Scientist: The target is a BPSL0761 family protein from Burkholderiaceae: MTTPTERATAVLKTHDFLEMLSRSQDNSVPREIALQAETLLRHYPSELEIELTSRAFPTCWQMPVRRDGS

The starting antibody Fv, numbered sequentially along each chain, is: VH: QVQLQQSGPRLVRPSQTLSLTCAISGDSISNRDYSWSWIRQSPSRGLEWLGRTFPFFGGKNDYAVSVKSRITVNPDTSRNQFTLQLNSVTPEDTALYYCARFNHRYSSGPRAFDYWGQGTLVTVSS VL: QSALTQPASVSGSPGQSITISCTGTSSDVGYKKSASWYQQHPDKAPKVLLYEVDRRPSGVSSRFSGSKSGNTASLTISGLQAEDQADYHCSSTVLFKGYVFGGGTKLTVL

Predicted complex (target, then binder):
């Protein structure tokens, strides 16, 4: 079962994945794939937008938080 | 060409409220890609983030712990501006105050504080 | 909550490389790509040099580069020039708490 934190983490990590694809400078990523990643990123929600959404809908979304280390 | 223009008094007495205004031109304060912050600078503490407003999301604000009990940041969407109110000031609140925009948009500009006001030196003194 | 730790000053000669450190916690600098760097000349507002650890805005020289290891971000300036003499501030986003800045580093070019 996907927890609210796992759901938010997946969205945040998908940004990182798309950014990697769009910024590839070698031939390991076809140009068409890199362009599609850039196009998707243009409309991708920011970390702040996900954070604020999680405040409104905490049963669906929870930001990954650091535990208090003390 | 986005510009942030600050205004407000430069001398405030201890225990009073420091009030500053940041007027925005070239963009809307309600643009969902941006949040709007107050940041101050002093020789002893360097830059210090104070708080932000994100008007697209209905004014849900965040404040630094150090000032949370005394600070209010208010957007005024009809005037395209936002204000800082810092209550019960002491001489330790003497600083150069900046307003700044944080860009959250992936496809344009750096995701950072990309536009700053001109700064307002506020002195808290008897 | 936590201020970021920077050296108070650093110096170098024209043409040399210098590195400025910025140490925070796992909740700020150590969390994802949260670190940014700002350059500030006297009587001017700060200007973004790097964001998301190592990304350069358009118009910023490739002489400025960034990295992160654990909870420490680093700004490296190669090929020092007189114009690089300024204050340098690191910052980080802090989840649910907004932003924090370091104390600033004064760079002197000798």
């Amino acid at each position: 079962m996907t927890t609210p934190t796992e759901r938010a983490t997946a969205v945040l990590k998908t940004h990182d994945f798309l950014e990697m694809l769009s910024r590839s400078q070698d031939n390991s990523v076809p140009r068409e794939i890199a362009l599609q990643a850039e196009t998707l990123l243009r409309h991708y929600p920011s970390e702040l937008e996900i954070e604020l959404t999680s405040r409104a809908f905490p049963t669906c979304w929870q930001m990954p938080v650091r535990r208090d280390g003390s | 060409q986005v510009q942030l223009q600050q205004s407000g008094p430069r001398l405030v007495r201890p225990s009073q409220t420091l009030s500053l205004t940041c007027a925005i031109s070239g963009d809307s304060i309600s643009n969902r890609d941006y949040s709007w912050s107050w940041i101050r600078q002093s020789p002893s503490r360097g830059l210090e983030w104070l708080g932000r407003t994100f008007p697209f999301f209905g004014g849900k604000n965040d404040y630094a712990v150090s000032v949370k009990s005394r600070i209010t940041v208010n957007p005024d969407t009809s005037r395209n501006q936002f204000t800082l109110q810092l209550n019960s000031v002491t001489p330790e609140d003497t600083a150069l105050y900046y307003c700044a925009r944080f860009n959250h948009r992936y496809s344009s500009g750096p995701r950072a504080f990309d536009y700053w006001g001109q700064g307002t030196l506020v002195t808290v003194s008897s | 909550q936590s201020a970021l730790t920077q050296p108070a000053s650093v110096s170098g000669s024209p043409g040399q490389s210098i590195t400025i450190s910025c140490t925070g916690t796992s909740s700020d600098v150590g969390y994802k790509k949260s670190a940014s760097w700002y350059q500030q000349h006297p009587d001017k507002a700060p200007k973004v040099l790097l964001y998301e650890v190592d990304r350069r805005p358009s118009g910023v020289s490739s002489r400025f580069s960034g990295s992160k290891s654990g909870n420490t971000a680093s700004l490296t300036i190669s090929g020092l020039q007189a114009e690089d003499q300024a204050d340098y501030h690191c910052s980080s986003t802090v989840l649910f708490k907004g932003y924090v800045f370091g104390g600033g580093t004064k760079l002197t070019v000798l």

Colleague: Every structure here, and every gain, loss or tie, is a computational estimate rather than a measurement.

Scientist: What does heavy-chain R52F, in CDR-H2, do?

Colleague: It ranks about the same as the start, which remains the reference, our best design so far. The arginine sits close to target R55, positive against positive. Phenylalanine removes that pairing but only grazes target L48. The pose shifts, and heavy-chain K60 gains a salt bridge to target E51 while heavy-chain D62 loses one to target R55. The gains and losses may cancel.

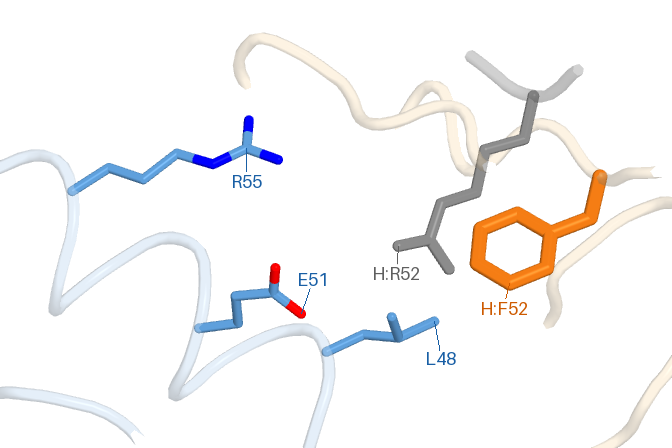
Heavy-chain R52F is shown near target L48, E51 and R55, with the old side chain gray, the new one orange and target residues blue. In every panel, a dashed line is a polar contact in that particular model; some don't hold up in repeat predictions, and the text doesn't count them.

Scientist: And tyrosine there, heavy-chain R52Y?

Colleague: That also ties with the reference, so the arginine stays. Tyrosine removes the same charge pairing and rests against target L48. The binder shifts again, adding a backbone hydrogen bond from heavy-chain G59 to target R55, but the heavy-chain D62 salt bridge goes and heavy-chain F57 leaves target L52. A better local fit seems to be paid for elsewhere.

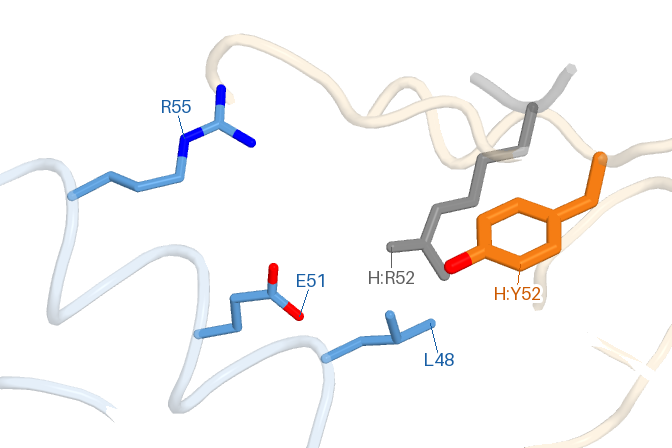
Heavy-chain R52Y is shown with target L48, E51 and R55.

Scientist: Further along that loop, how does heavy-chain F57H fare?

Colleague: It ranks worse and is dropped. The phenylalanine lies against target E49 and L52. Histidine is smaller and more polar, so it probably covers the leucine less well. The candidate has no reliable pose from which to read new contacts.

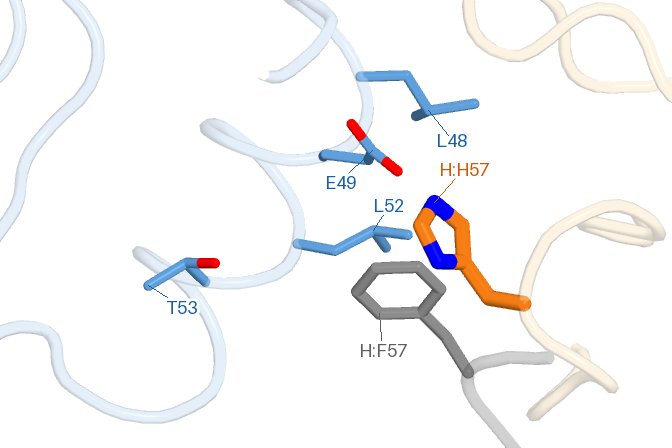
Heavy-chain F57H appears beside target L48, E49, L52 and T53.

Scientist: What about heavy-chain F57K?

Colleague: This swap is predicted to impair binding too, and phenylalanine stays. Lysine could in principle pair with target E49, but the pose is too uncertain to tell. Taken together, the two swaps suggest that the patch around target L52 prefers a hydrophobic partner to a polar or charged one.

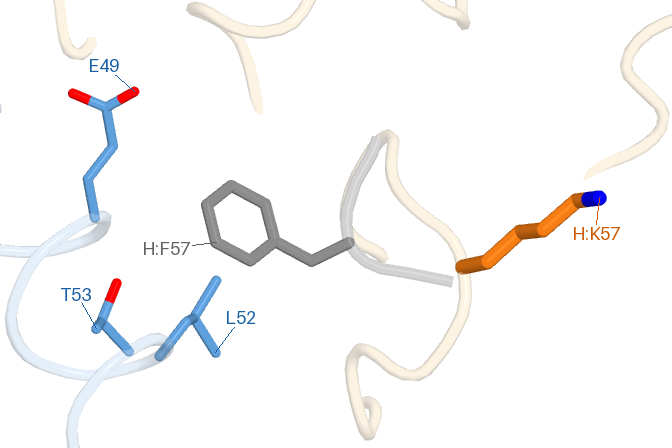
Heavy-chain F57K is laid onto the reference pose near target E49, L52 and T53.

Scientist: Suppose heavy-chain F54W in CDR-H2 comes with heavy-chain Y106T in CDR-H3?

Colleague: The pair ranks worse, and neither is kept. In the reference, heavy-chain F54 covers target L48 and L52, while heavy-chain Y106 lies along target H15, P45 and S46. Tryptophan may crowd the leucines, and threonine may be too short to replace a ring. The candidate cannot be placed with confidence, and either swap or both could be responsible.

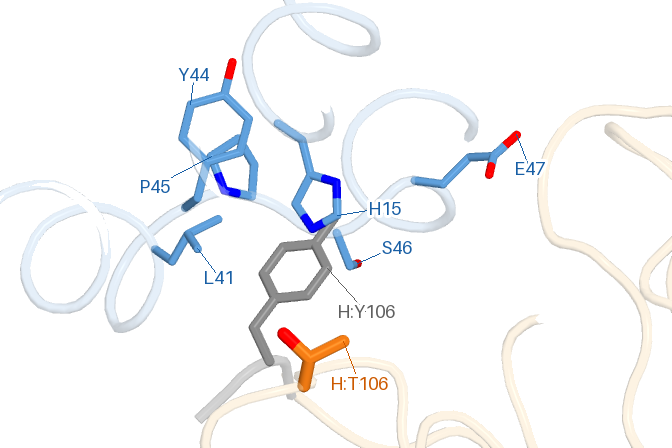
Heavy-chain Y106T is overlaid on the reference pose near target H15, L41, P45 and S46.

Scientist: How about light-chain K32R, in CDR-L1?

Colleague: It ranks far better and becomes the reference. Lysine only brushes target L12 and D16. Arginine forms salt bridges with target D16 and E47 and rests against target L12 and D68. The charge is unchanged, so the likely advantage is shape: arginine reaches further, and its broad guanidinium group can engage acids on either side. Elsewhere, heavy-chain R52 gains a salt bridge to target E51, though heavy-chain F54 slips off target L48 and light-chain Y31 off target R66.

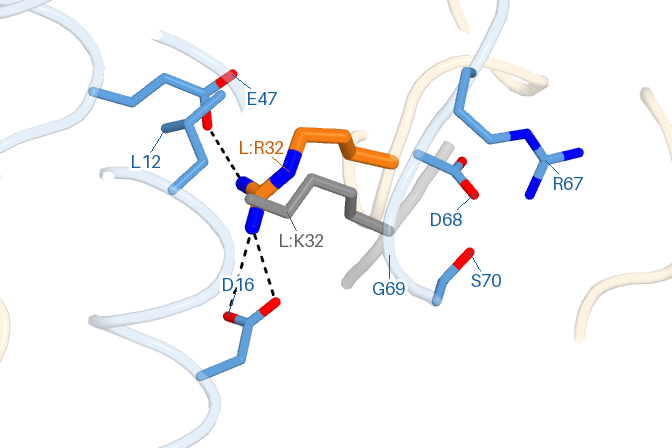
Light-chain K32R is shown among target residues including L12, D16, E47 and D68.

Scientist: On that background, what does heavy-chain R52K do?

Colleague: Predicted binding is impaired, so arginine is retained. Although still near target R55, the arginine now bridges to target E51, whereas lysine holds no stable contact with the target. The pose shifts, costing hydrogen bonds from light-chain Y31 to target E47 and from the light-chain F96 backbone to target E51. The earlier aromatic swaps may have been tolerated because they touch target L48 and their reference has no such bridge to lose.

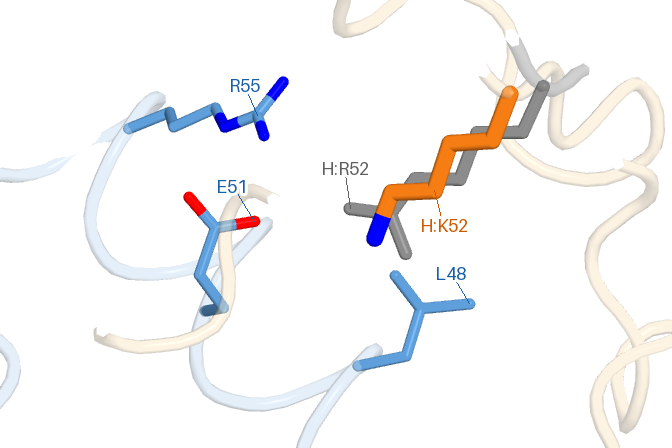
Heavy-chain R52K is drawn with target L48, E51 and R55.

Scientist: And heavy-chain R52H together with heavy-chain R105N, in CDR-H3?

Colleague: That candidate ranks far worse and is set aside. Histidine is short and mostly neutral, an unlikely substitute in the salt bridge to target E51. Heavy-chain R105 only skims target R42, but losing its charge could still matter near so many acidic residues. With no trustworthy pose and neither swap tested alone, the cause stays open.

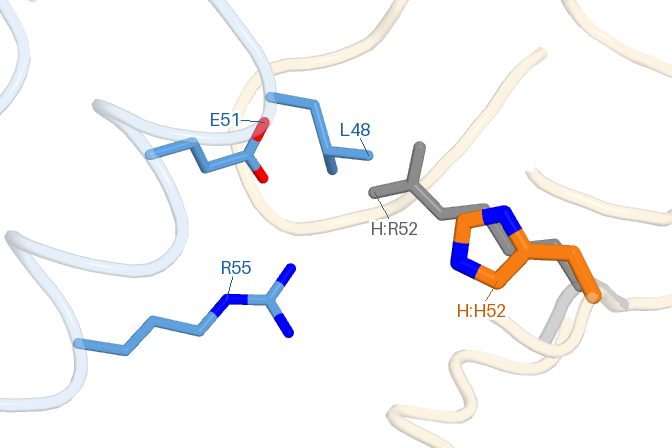
Heavy-chain R52H is laid onto the reference pose beside target L48, E51 and R55.

Scientist: What happens with heavy-chain H104V, also in CDR-H3?

Colleague: It ranks worse, so histidine remains. Both side chains sit against target L48, and that contact does not explain the result. The cost may be indirect: heavy-chain R52 loses its bridge to target E51, and heavy-chain Y106 trades target H15 and S46 for L41. A beta-branched valine might change how the loop settles.

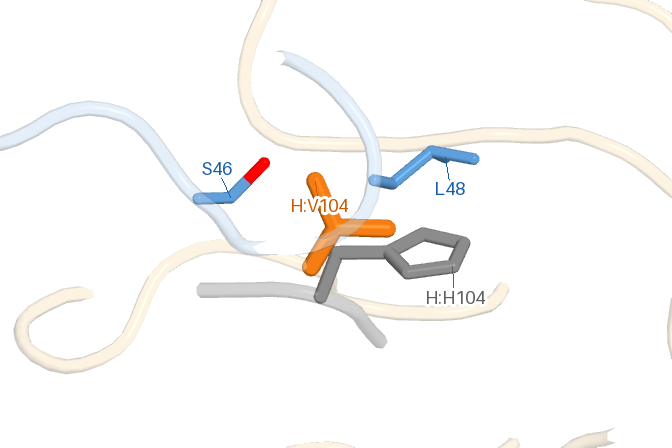
Heavy-chain H104V appears with target S46 and L48.

Scientist: In CDR-L3, what about light-chain L95V and F96Y together?

Colleague: They are predicted to improve binding, and both enter the reference. Valine keeps the leucine's contacts with target M63 and V65. Tyrosine preserves the phenylalanine's packing against target E51, R55 and M63 and its backbone hydrogen bond to target E51. It adds hydrogen bonds to target S54 and the backbone of target M63, a backbone hydrogen bond to target R55, and contact with target V65. Light-chain Y31 also settles against target E47. The new hydroxyl is a tempting explanation, but the swaps come together, so neither can take the credit.

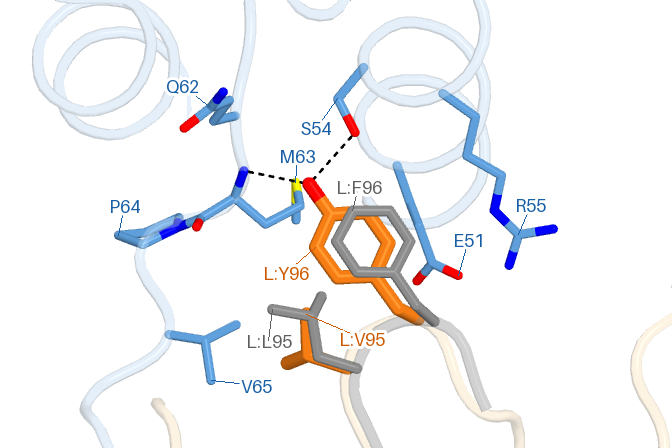
Light-chain L95V and F96Y are shown near target E51, S54, R55, M63 and V65.

Scientist: What if that tyrosine becomes asparagine, light-chain Y96N?

Colleague: The ranking is essentially unchanged, and the reference keeps tyrosine. Asparagine retains the backbone hydrogen bonds to target E51 and R55 and still touches target M63, but gives up the tyrosine's other contacts. Heavy-chain D62 also ceases to sit close to the like-charged target E51, which may compensate. Neither the ring nor its hydroxyl appears essential.

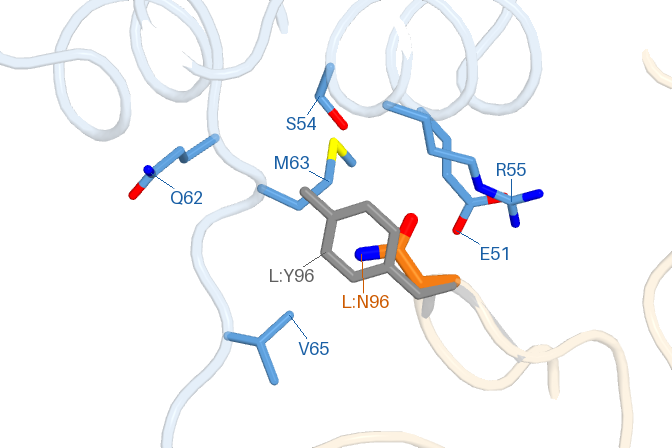
Light-chain Y96N is drawn near target E51, S54, R55, M63 and V65.

Scientist: How does light-chain R55N, in CDR-L2, compare?

Colleague: It comes out level and is not carried forward. This arginine forms a salt bridge with target E19 but also lies against the positively charged target R23. Asparagine makes only glancing contact with target R23. Removing an attraction and a repulsion together plausibly leaves little net effect.

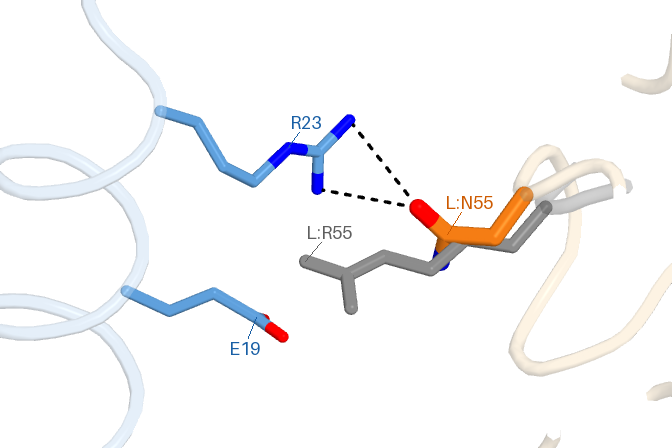
Light-chain R55N is shown with target E19 and R23.

Scientist: And heavy-chain R32N, in CDR-H1?

Colleague: This candidate ranks better and takes over as the reference. The arginine forms a salt bridge with target E49, which asparagine hardly reaches. However, heavy-chain R105 now pairs with that acid and hydrogen-bonds to the backbone of target Y44, while heavy-chain F56 meets target L52. Some contacts go, including heavy-chain F57 with target E49 and heavy-chain Y106 with target H15. One reading is that removing one arginine frees the acid for a better-placed one.

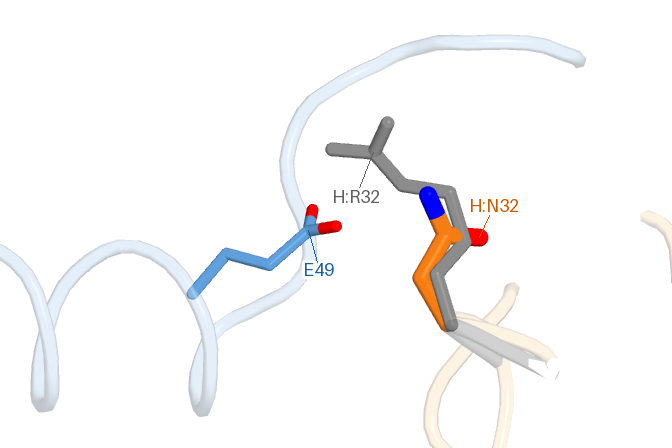
Heavy-chain R32N appears beside target E49.

Scientist: In the same loop, what does heavy-chain S35V do?

Colleague: It makes no clear difference to the ranking, so serine stays. Neither side chain does more than graze target L48, so the added hydrophobic surface probably goes unused. Heavy-chain H104 gains contacts with target S46 and E49, but heavy-chain R105, Y106 and R111 lose theirs with target Y44, E38 and E19, respectively. It looks like an even trade within CDR-H3.

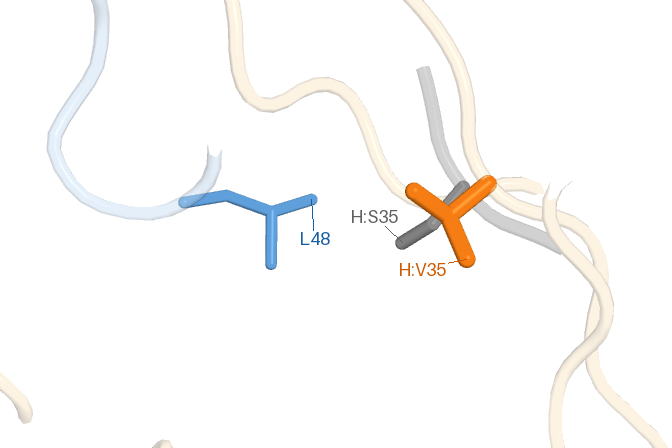
Heavy-chain S35V is drawn with target L48.

Scientist: What about heavy-chain F54K with F56Y, both in CDR-H2?

Colleague: They are predicted to impair binding severely, and both phenylalanines stay. In the reference, heavy-chain F54 covers target L48 and L52, and heavy-chain F56 also leans on target L52. Bringing a charge and a hydroxyl to these leucines probably spoils a hydrophobic patch. No dependable pose emerges to confirm that, and the two effects cannot be separated.

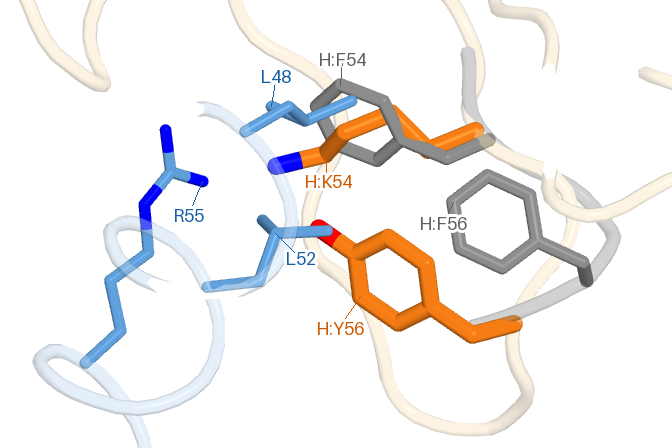
Heavy-chain F54K and F56Y are overlaid on the reference pose near target L48, L52 and R55.

Scientist: Which design is best overall?

Colleague: The one carrying light-chain K32R, L95V and F96Y with heavy-chain R32N. It ranks far better than the start, and its interface is predicted with confidence.

Its sequence is: VH: QVQLQQSGPRLVRPSQTLSLTCAISGDSISNNDYSWSWIRQSPSRGLEWLGRTFPFFGGKNDYAVSVKSRITVNPDTSRNQFTLQLNSVTPEDTALYYCARFNHRYSSGPRAFDYWGQGTLVTVSS VL: QSALTQPASVSGSPGQSITISCTGTSSDVGYRKSASWYQQHPDKAPKVLLYEVDRRPSGVSSRFSGSKSGNTASLTISGLQAEDQADYHCSSTVVYKGYVFGGGTKLTVL

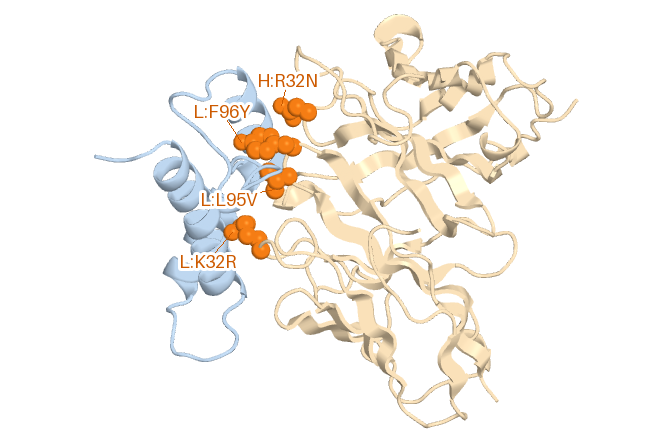
The whole final complex is shown with the target pale blue, the binder pale orange and the side chains that differ from the start as orange spheres.

Scientist: So what does this target want from a binder?

Colleague: The predictions favor well-placed arginines facing its acidic residues. The clearest case is light-chain R32, which reaches target D16 and E47. Heavy-chain R52 pairs with target E51, and lysine ranks worse at both positions. Heavy-chain R105 and R111 meet target E49 and E19, yet more positive charge is not always favored, since asparagine outranks arginine at heavy-chain position 32.

They also favor hydrophobic cover over target L48 and L52, supplied by heavy-chain F54, F56 and F57, with histidine preferred to valine at heavy-chain position 104. Heavy-chain Y106 lies against target E19, E38 and L41, though its contribution is never isolated. Near target M63 and V65, light-chain V95 and Y96 are favored as a pair, and asparagine, which keeps the backbone hydrogen bonds, does about as well as that tyrosine.

The predictions argue against putting polar or charged side chains on the leucine patch, and against treating lysine and arginine as interchangeable. They also show little benefit from removing a like-charge pairing when a salt bridge is lost with it, so each swap is best judged by what it does across the whole interface.